Engineer: Here are the two sequences we start from.
Target, an anti-sigma factor antagonist: MATDTAHTRGPTTPAEPGRNVVRVSGEMDLEHAEELRASLRAALTRAPAGSDVVVDLQNSSFCDSSGLNVLLSARLWALERGQNLILAAPSHQMIRILELTEADRLFTYVPGIPG
Starting antibody, heavy and light variable domains: VH: DVQLQESGPSLVKPSQTLSLTCSVTGDSITNDAWSWIRKFPGNRLEYMGYVSYNGDTYYNPSLKSRISITRDTSKNQYYLDLNSVTTEDTATYYCANRNIDYWGQGTLVTVSA VL: DIVLTQSPATLSVTPGNSVSLSCRASQSISFSLHWYQQKSHESPRLLIKFASYLESGIPSRFSGSGSGTDFTLSINSVETEDFGMYFCQQSNNNPRTFGGGTKLEIK

Here is the predicted structure of the unmutated complex.
Amino acid sequence: MATDTAHTRGPTTPAEPGRNVVRVSGEMDLEHAEELRASLRAALTRAPAGSDVVVDLQNSSFCDSSGLNVLLSARLWALERGQNLILAAPSHQMIRILELTEADRLFTYVPGIPG
Amino acid sequence: DVQLQESGPSLVKPSQTLSLTCSVTGDSITNDAWSWIRKFPGNRLEYMGYVSYNGDTYYNPSLKSRISITRDTSKNQYYLDLNSVTTEDTATYYCANRNIDYWGQGTLVTVSA
Amino acid sequence: DIVLTQSPATLSVTPGNSVSLSCRASQSISFSLHWYQQKSHESPRLLIKFASYLESGIPSRFSGSGSGTDFTLSINSVETEDFGMYFCQQSNNNPRTFGGGTKLEIK
Repeated sequence: MATDTAHTRGPTTPAEPGRNVVRVSGEMDLEHAEELRASLRAALTRAPAGSDVVVDLQNSSFCDSSGLNVLLSARLWALERGQNLILAAPSHQMIRILELTEADRLFTYVPGIPG
Repeated sequence: DVQLQESGPSLVKPSQTLSLTCSVTGDSITNDAWSWIRKFPGNRLEYMGYVSYNGDTYYNPSLKSRISITRDTSKNQYYLDLNSVTTEDTATYYCANRNIDYWGQGTLVTVSA
Repeated sequence: DIVLTQSPATLSVTPGNSVSLSCRASQSISFSLHWYQQKSHESPRLLIKFASYLESGIPSRFSGSGSGTDFTLSINSVETEDFGMYFCQQSNNNPRTFGGGTKLEIK
């Protein structure tokens, strides 16, 4: 049974889907790249200019060069609108790929959805 | 690592254009968006605007008719022009990156006759 | 524009004691609130990002909490190097805006 989470008292967590958060589930690879690209573009367009947009990666354990290219494209789109693309809870594998490609310094990281 | 340094005049006369340069080292300015922020006497901070990796700009509406932020990717520099200054534009001017986690040293610009 | 109101304007503390600084936003800014320290003759330094995440290299005596409109920066066991100005800054909307600052000074 769904709880009445819409009545959560006090500050609402930023993890709400309509609140500048994109939840990624599954692998960030060639097969899923275009769906991910469309999802990120839609989220960045919907979010206010200048806002922070969070990519929640807690349910995604794999990223290859196709997934990385989507993230890099989304970062450039965010910069065009003055937005900040934040990677939340990236897997150890994703961190390692970012470091090996020297792309790690291009992103902002948080260990999870704040709040 | 990434370093930012402001340069330009410390004194500008009213009605003139305030022009500043930010020199960026340790990264290409094409990898981020780059901001100007100022701090007035009395510790009030104001975000002025940014220029993005592709040359697109955002200006604080409070400054929109007077402000221009440009860049030169070959020199790895970006610039602030603030037109028609008054004594109310006296402030310390900072360059900063998009996330505002790298700041220049700041340069005090006094607007005075 | 989103107004950030910091309180108190000045906070006097004896080193070793703990303090809390408040930042209140005029509308919800979710978690997009950051804290900066500025000492005399220095540039601001990022302490806390996204309300609660400590920036690399910042001592663990600094912590942040809050979301929505009410945010707190806490300093456990203030050290002499901590005196200076503290600013909150929001990144939820353009233009980005800063609070008016809290001066932390020796009692």
Each chain is numbered sequentially from its first residue. Where on the target does the antibody sit?

Analyst: The heavy chain covers the helix residues L76, L79 and E80, the loop at G82 and Q83, and R105 nearby. The light chain covers a strand-and-loop surface: D52, V54, I86, V110, P111 and P114. Both chains approach the G50 loop. So the site mixes greasy patches, charged side chains and exposed backbone. The structures are predicted, and the changes in binding come from a computational model that scores those predicted interfaces; nothing here is measured.

Engineer: What verdict would you give heavy N31F / light N92Y for binding the target?

Analyst: Unfavourable; predicted binding goes down, so the starting design stays the best design so far. Heavy N31 hydrogen-bonds to target R75 through its own backbone, while light N92 only grazes P48 and S51. The model settles on no reliable placement for either new aromatic ring, so the contacts don't explain the drop or divide it between the two changes.

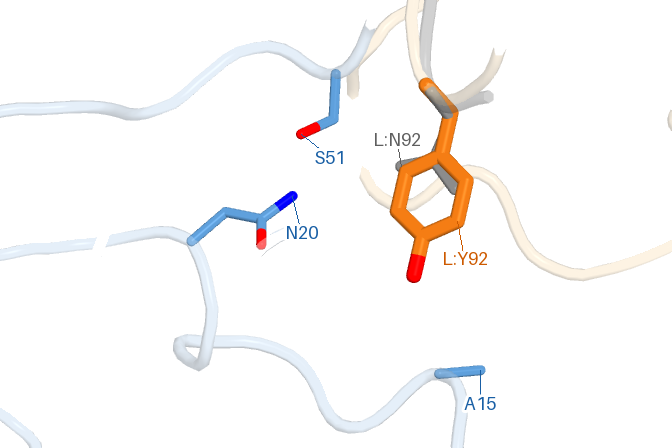
Light N92Y, with target residues A15, N20 and S51; the old side chain is gray, the new one orange and the target blue. Dashes in these pictures mark polar contacts in a single prediction; the text goes by what most predictions agree on, which may be fewer bonds.

Engineer: Label the light S28G / light S91L variant as gain, loss, or neutral with respect to binding.

Analyst: Loss, and a large one by prediction; neither change is kept. Light S28 has no steady contact with the target, but light S91 hydrogen-bonds to D52 through both its backbone and its side chain. Leucine cannot replace the side-chain bond. Whether that causes the loss is unclear, since the two changes came together and the new pose is uncertain.

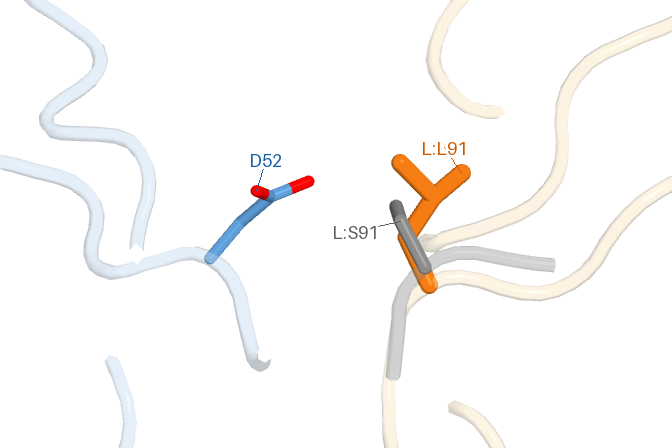
Light S91L beside target residue D52.

Engineer: How would heavy R98K change the binder's engagement with the target?

Analyst: It weakens engagement greatly, the model predicts, and arginine stays. Heavy R98 lies against target L79 and N84, and its side chain hydrogen-bonds to the backbone of Q83. Lysine is also positively charged, so charge alone does not seem to be enough here. A likely reason is that arginine's larger polar end can bond and pack at once, though lysine's own placement is unresolved.

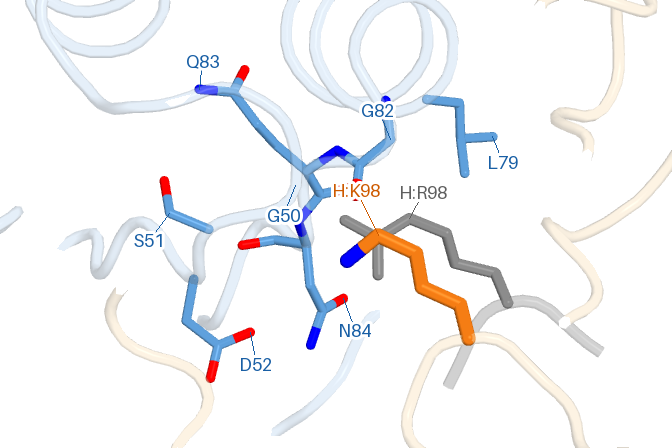
Heavy R98K, with target residues including G50, D52, L79, Q83 and N84.

Engineer: Does heavy Y53R / heavy N54S / light N94D strengthen the binding of the binder to the target?

Analyst: No, predicted binding gets much weaker, and all three changes are dropped. Heavy Y53 rests on L76, L79 and E80 and also hydrogen-bonds to E80. Heavy N54 only brushes E80, and light N94 lies against G50. Arginine could attract the acidic E80, but it gives up an aromatic ring beside two leucines, which may cost more. The three changes can't be separated here.

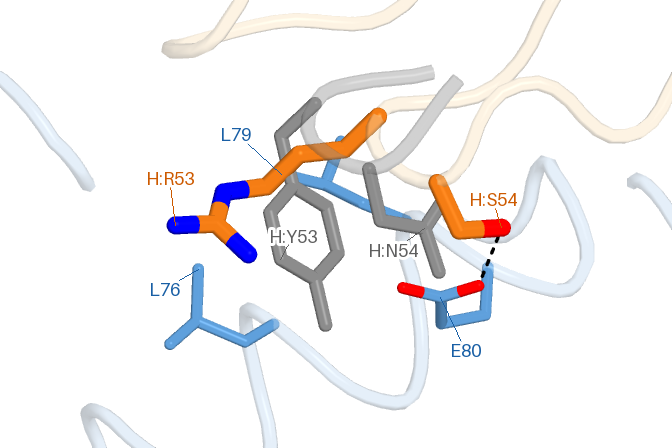
Heavy Y53R and heavy N54S, with target residues L76, L79 and E80.

Engineer: What verdict would you give light N93S / light R96W for binding the target?

Analyst: Favourable; predicted binding goes up, and both changes are carried forward. Light R96 hydrogen-bonds to the backbone of target G50, and tryptophan keeps that bond. Light residue 93 touches the same loop only lightly, before and after. Heavy R98 meanwhile loses its contacts with L79, Q83 and N84, so the contact list alone doesn't account for the gain. One inference is that a broad aromatic ring suits this loop better than a flexible charged chain.

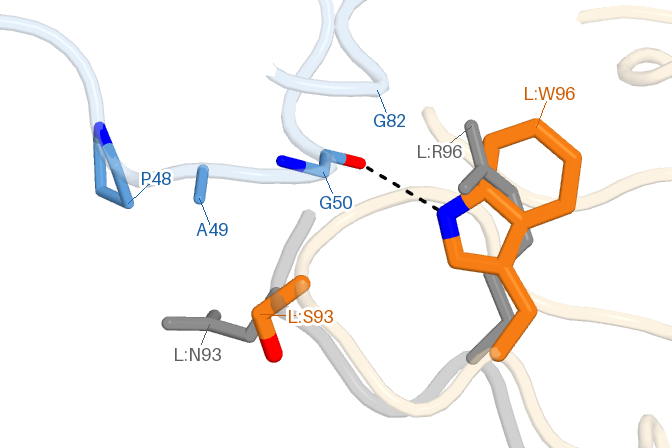
Light R96W and light N93S, with target residues P48, A49, G50 and G82.

Engineer: Label the heavy D32Q / light F50W variant as gain, loss, or neutral with respect to binding.

Analyst: Loss, predicted to be large; the best design so far is unchanged. Heavy D32 makes only slight contact with R75 and L79. Light F50 is far more engaged, lying against D52, I86, T108 and V110. Tryptophan is also aromatic but bulkier, so it may not fit where phenylalanine does. That is tentative, because glutamine came in alongside it and neither new side chain is placed reliably.

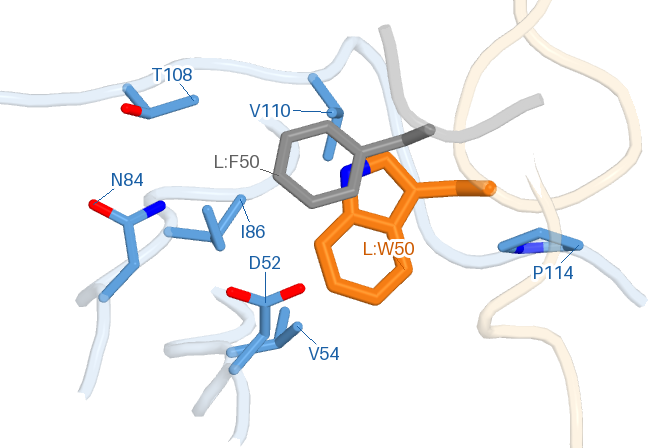
Light F50W, with target residues including D52, I86, T108 and V110.

Engineer: How would heavy S52P / light Y53F change the binder's engagement with the target?

Analyst: It weakens engagement, again by a large predicted margin, and neither change stays. The side chain of heavy S52 hydrogen-bonds to the backbone of target L79. Light Y53 packs against V110, P111 and P114 and hydrogen-bonds to the backbone of G112. Both changes remove a hydroxyl group, so losing those bonds is a reasonable explanation, though the variant can't say which matters more.

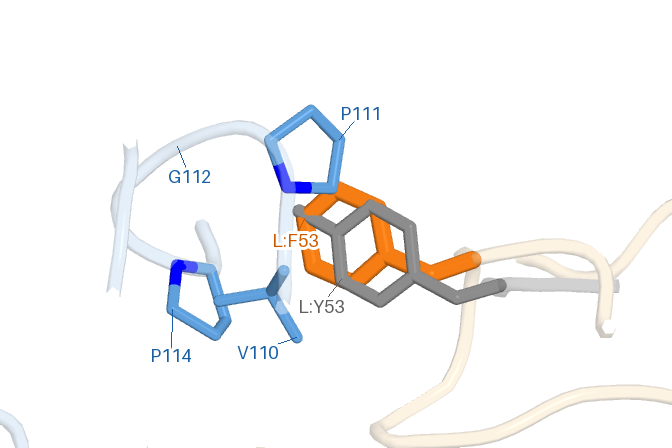
Light Y53F, with target residues V110, P111, G112 and P114.

Engineer: Does heavy D32F / heavy A33L / light F31M strengthen the binding of the binder to the target?

Analyst: Yes, it strengthens predicted binding by a large margin, and all three changes are carried forward. Heavy F32 now packs on target L106, and heavy L33 on L79 and G82, where aspartate and alanine had only marginal contact. Light residue 31 rests on P114 either way. Elsewhere, heavy D27 regains a salt bridge with R105, and heavy R98 bonds to the backbone of G50 and S51. Added greasy surface facing target leucines is a plausible source of the gain, but the three changes are still bundled.

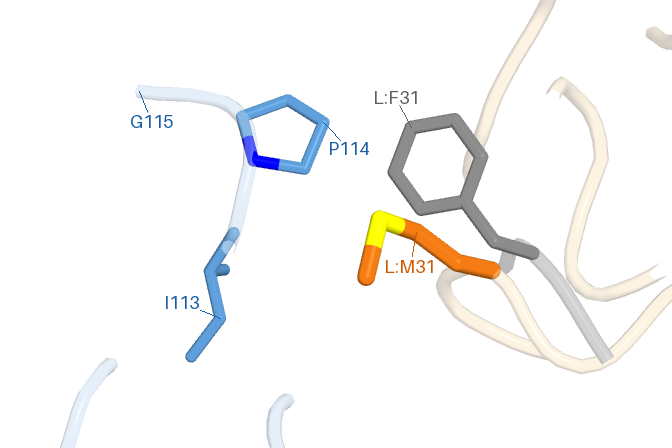
Light F31M, with target residues I113, P114 and G115.

Engineer: Light residue 31 can be tested alone, then. What verdict would you give light M31F for binding the target?

Analyst: Favourable; predicted binding goes up again, and phenylalanine returns to the best design so far. Methionine packs only on P114, while phenylalanine reaches D52, V54 and P114. The wider aromatic contact probably helps. It also means the previous gain came from the heavy-chain pair rather than from methionine.

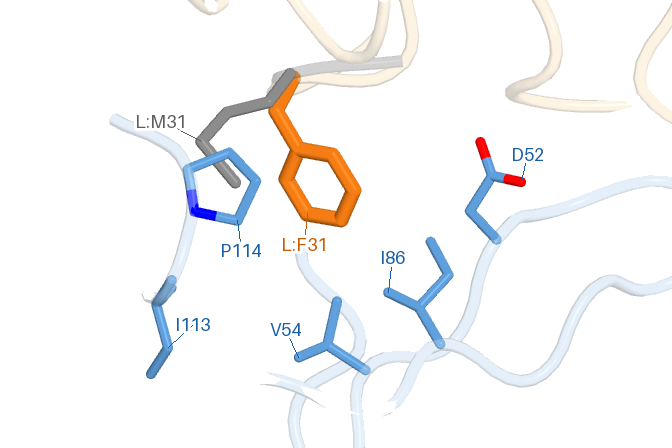
Light M31F, with target residues including D52, V54 and P114.

Engineer: Label the heavy L33F variant as gain, loss, or neutral with respect to binding.

Analyst: Loss, and a large one in the model, so leucine stays. Heavy L33 packs on L79 and G82. Phenylalanine is greasy too, so hydrophobic character alone is not enough; its bulkier, stiffer ring may not fit. The new pose is too uncertain to show where it goes.

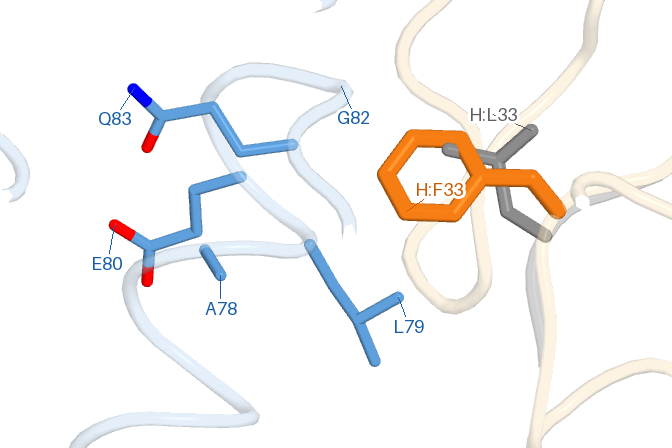
Heavy L33F, with target residues including L79, E80 and G82.

Engineer: How would light S91M / light S93A change the binder's engagement with the target?

Analyst: It leaves engagement about unchanged, by prediction, and the best design so far keeps both serines. Light S91 loses its side-chain bond to D52, but the model now shows a backbone-to-backbone bond with the same residue. Light residue 93 stays at the edge of the A49 and G50 loop. The surviving link to D52 may be why little changes, and it suggests the serine hydroxyl at 91 is not essential.

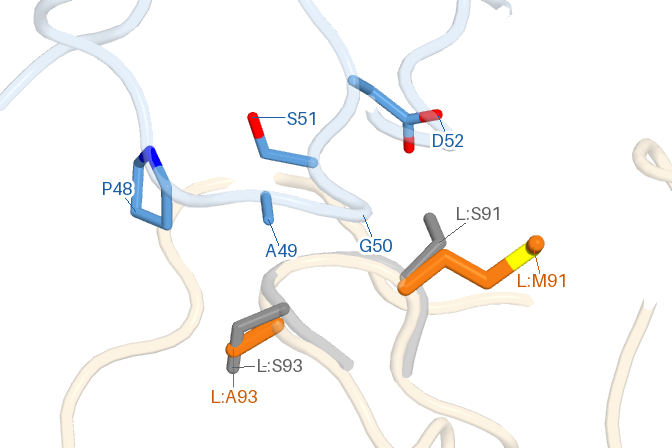
Light S91M and light S93A, with target residues including A49, G50 and D52.

Engineer: Does heavy Y53R / light F31M strengthen the binding of the binder to the target?

Analyst: No, predicted binding gets much weaker, and neither change is kept. Heavy R53 still lies against L76 and E80, but it loses L79 and the hydrogen bond to E80. Light M31 falls back to P114 alone. Around them, heavy Y50 and heavy S52 trade their backbone bonds at G82 and L79 for others at R81 and E80, and light N94 loses its backbone bond with A49. The methionine is already known to cost something, but the drop looks larger than that, so arginine probably adds to it.

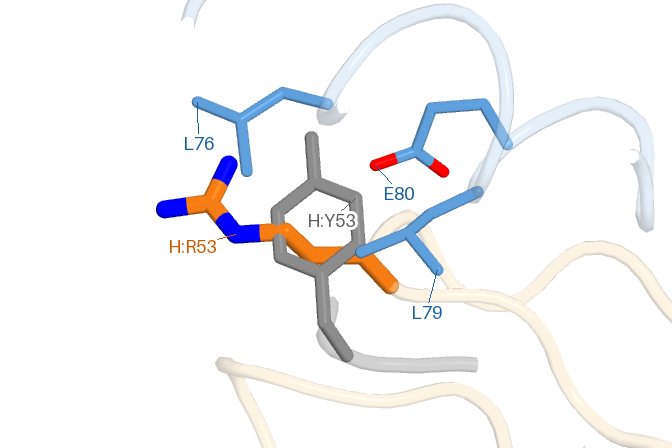
Heavy Y53R, with target residues L76, L79 and E80.

Engineer: What verdict would you give heavy L33M / heavy N99R for binding the target?

Analyst: Unfavourable; predicted binding goes down sharply, and both original residues stay. Heavy L33 packs on L79 and G82, and heavy N99 hydrogen-bonds to N84 and T108. Arginine is much larger than asparagine and charged, so it may disrupt that small polar contact. Methionine could contribute as well, and this variant can't divide the blame.

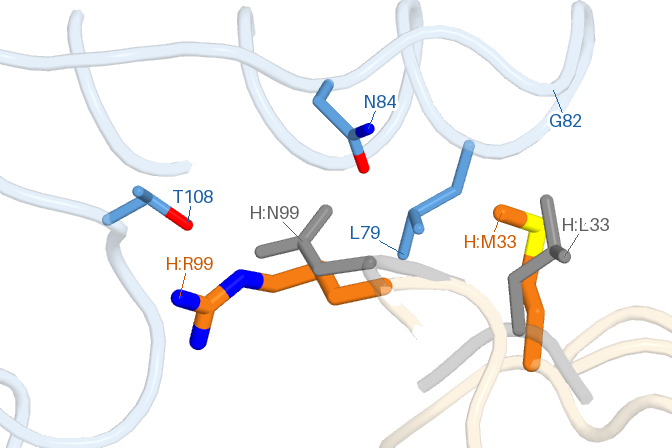
Heavy L33M and heavy N99R, with target residues L79, G82, N84 and T108.

Engineer: Label the light S32N variant as gain, loss, or neutral with respect to binding.

Analyst: Loss, predicted to be large, from this one change; serine stays. Light S32 hydrogen-bonds to target D52. Asparagine is polar too, so polarity by itself does not rescue the position. Its greater size is the likelier problem, though its pose is unresolved.

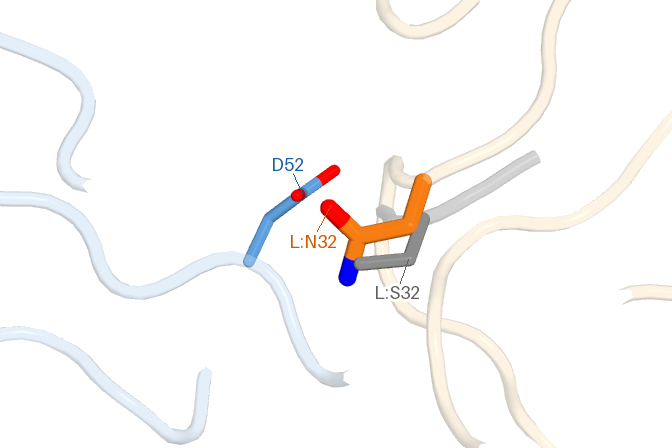
Light S32N beside target residue D52.

Engineer: How would heavy N31L / heavy S52L / light S32N change the binder's engagement with the target?

Analyst: It weakens engagement greatly, the model predicts, and nothing is carried forward. Light S32N is costly on its own, so it may account for much of this. Heavy S52L also removes the hydroxyl that bonds to the backbone of L79. Heavy N31 bonds to R75 through its backbone, so the effect of leucine there is hard to judge.

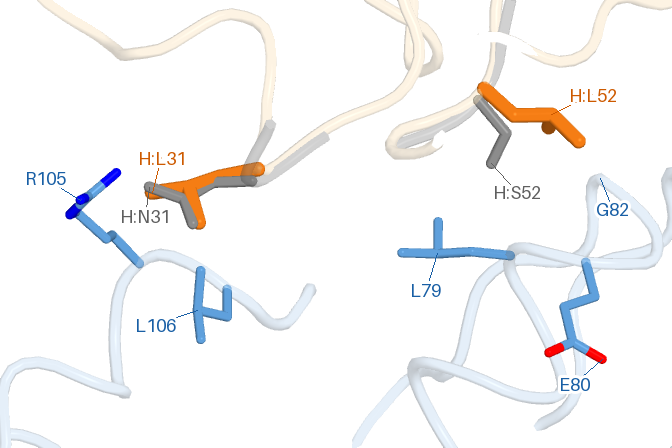
Heavy N31L and heavy S52L, with target residues including L79, E80 and R105.

Engineer: Which design is the overall best, and what does this target want from a binder?

Analyst: It is the variant reached with light M31F. Against the start it carries heavy D32F / heavy A33L and light N93S / light R96W, and its predicted binding is far stronger.
Final design: VH: DVQLQESGPSLVKPSQTLSLTCSVTGDSITNFLWSWIRKFPGNRLEYMGYVSYNGDTYYNPSLKSRISITRDTSKNQYYLDLNSVTTEDTATYYCANRNIDYWGQGTLVTVSA VL: DIVLTQSPATLSVTPGNSVSLSCRASQSISFSLHWYQQKSHESPRLLIKFASYLESGIPSRFSGSGSGTDFTLSINSVETEDFGMYFCQQSNSNPWTFGGGTKLEIK

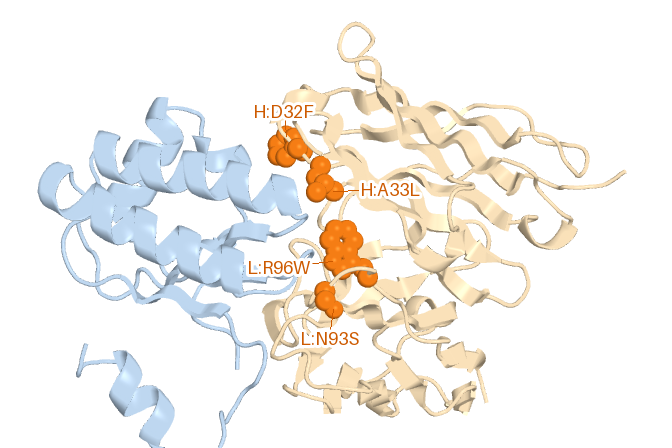
The whole final complex, with the target pale blue, the binder pale orange and the side chains that differ from the start shown as orange spheres.

Analyst: Over the target's helix, the predictions favor hydrophobic side chains of the right size: heavy F32 against L106 and heavy L33 against L79 and G82. Phenylalanine at heavy 33 is clearly disfavored, and methionine is doubtful. Heavy Y53 should stay aromatic, since both variants with arginine there lose, though never in isolation. Heavy D27 suits the basic R105.

At the centre, heavy R98 looks hard to replace: in the final model it bonds to the backbone of G50, S51 and G82 and forms a salt bridge with D52, and even lysine fails in its place. Light S32 should stay small and polar beside D52. Light 91 is more forgiving: methionine is tolerated, while leucine was tested only in a losing pair.

On the light-chain side, the predictions favor aromatic rings: F31 over methionine, F50 and Y53 against the V110 and P114 surface, and probably W96 at G50. Avoid stripping hydroxyls from heavy S52 or light Y53, or putting a large charged residue at heavy N99. Those three cautions rest on combined changes, so they are weaker than the lessons from heavy R98K, heavy L33F and light S32N, each tested alone.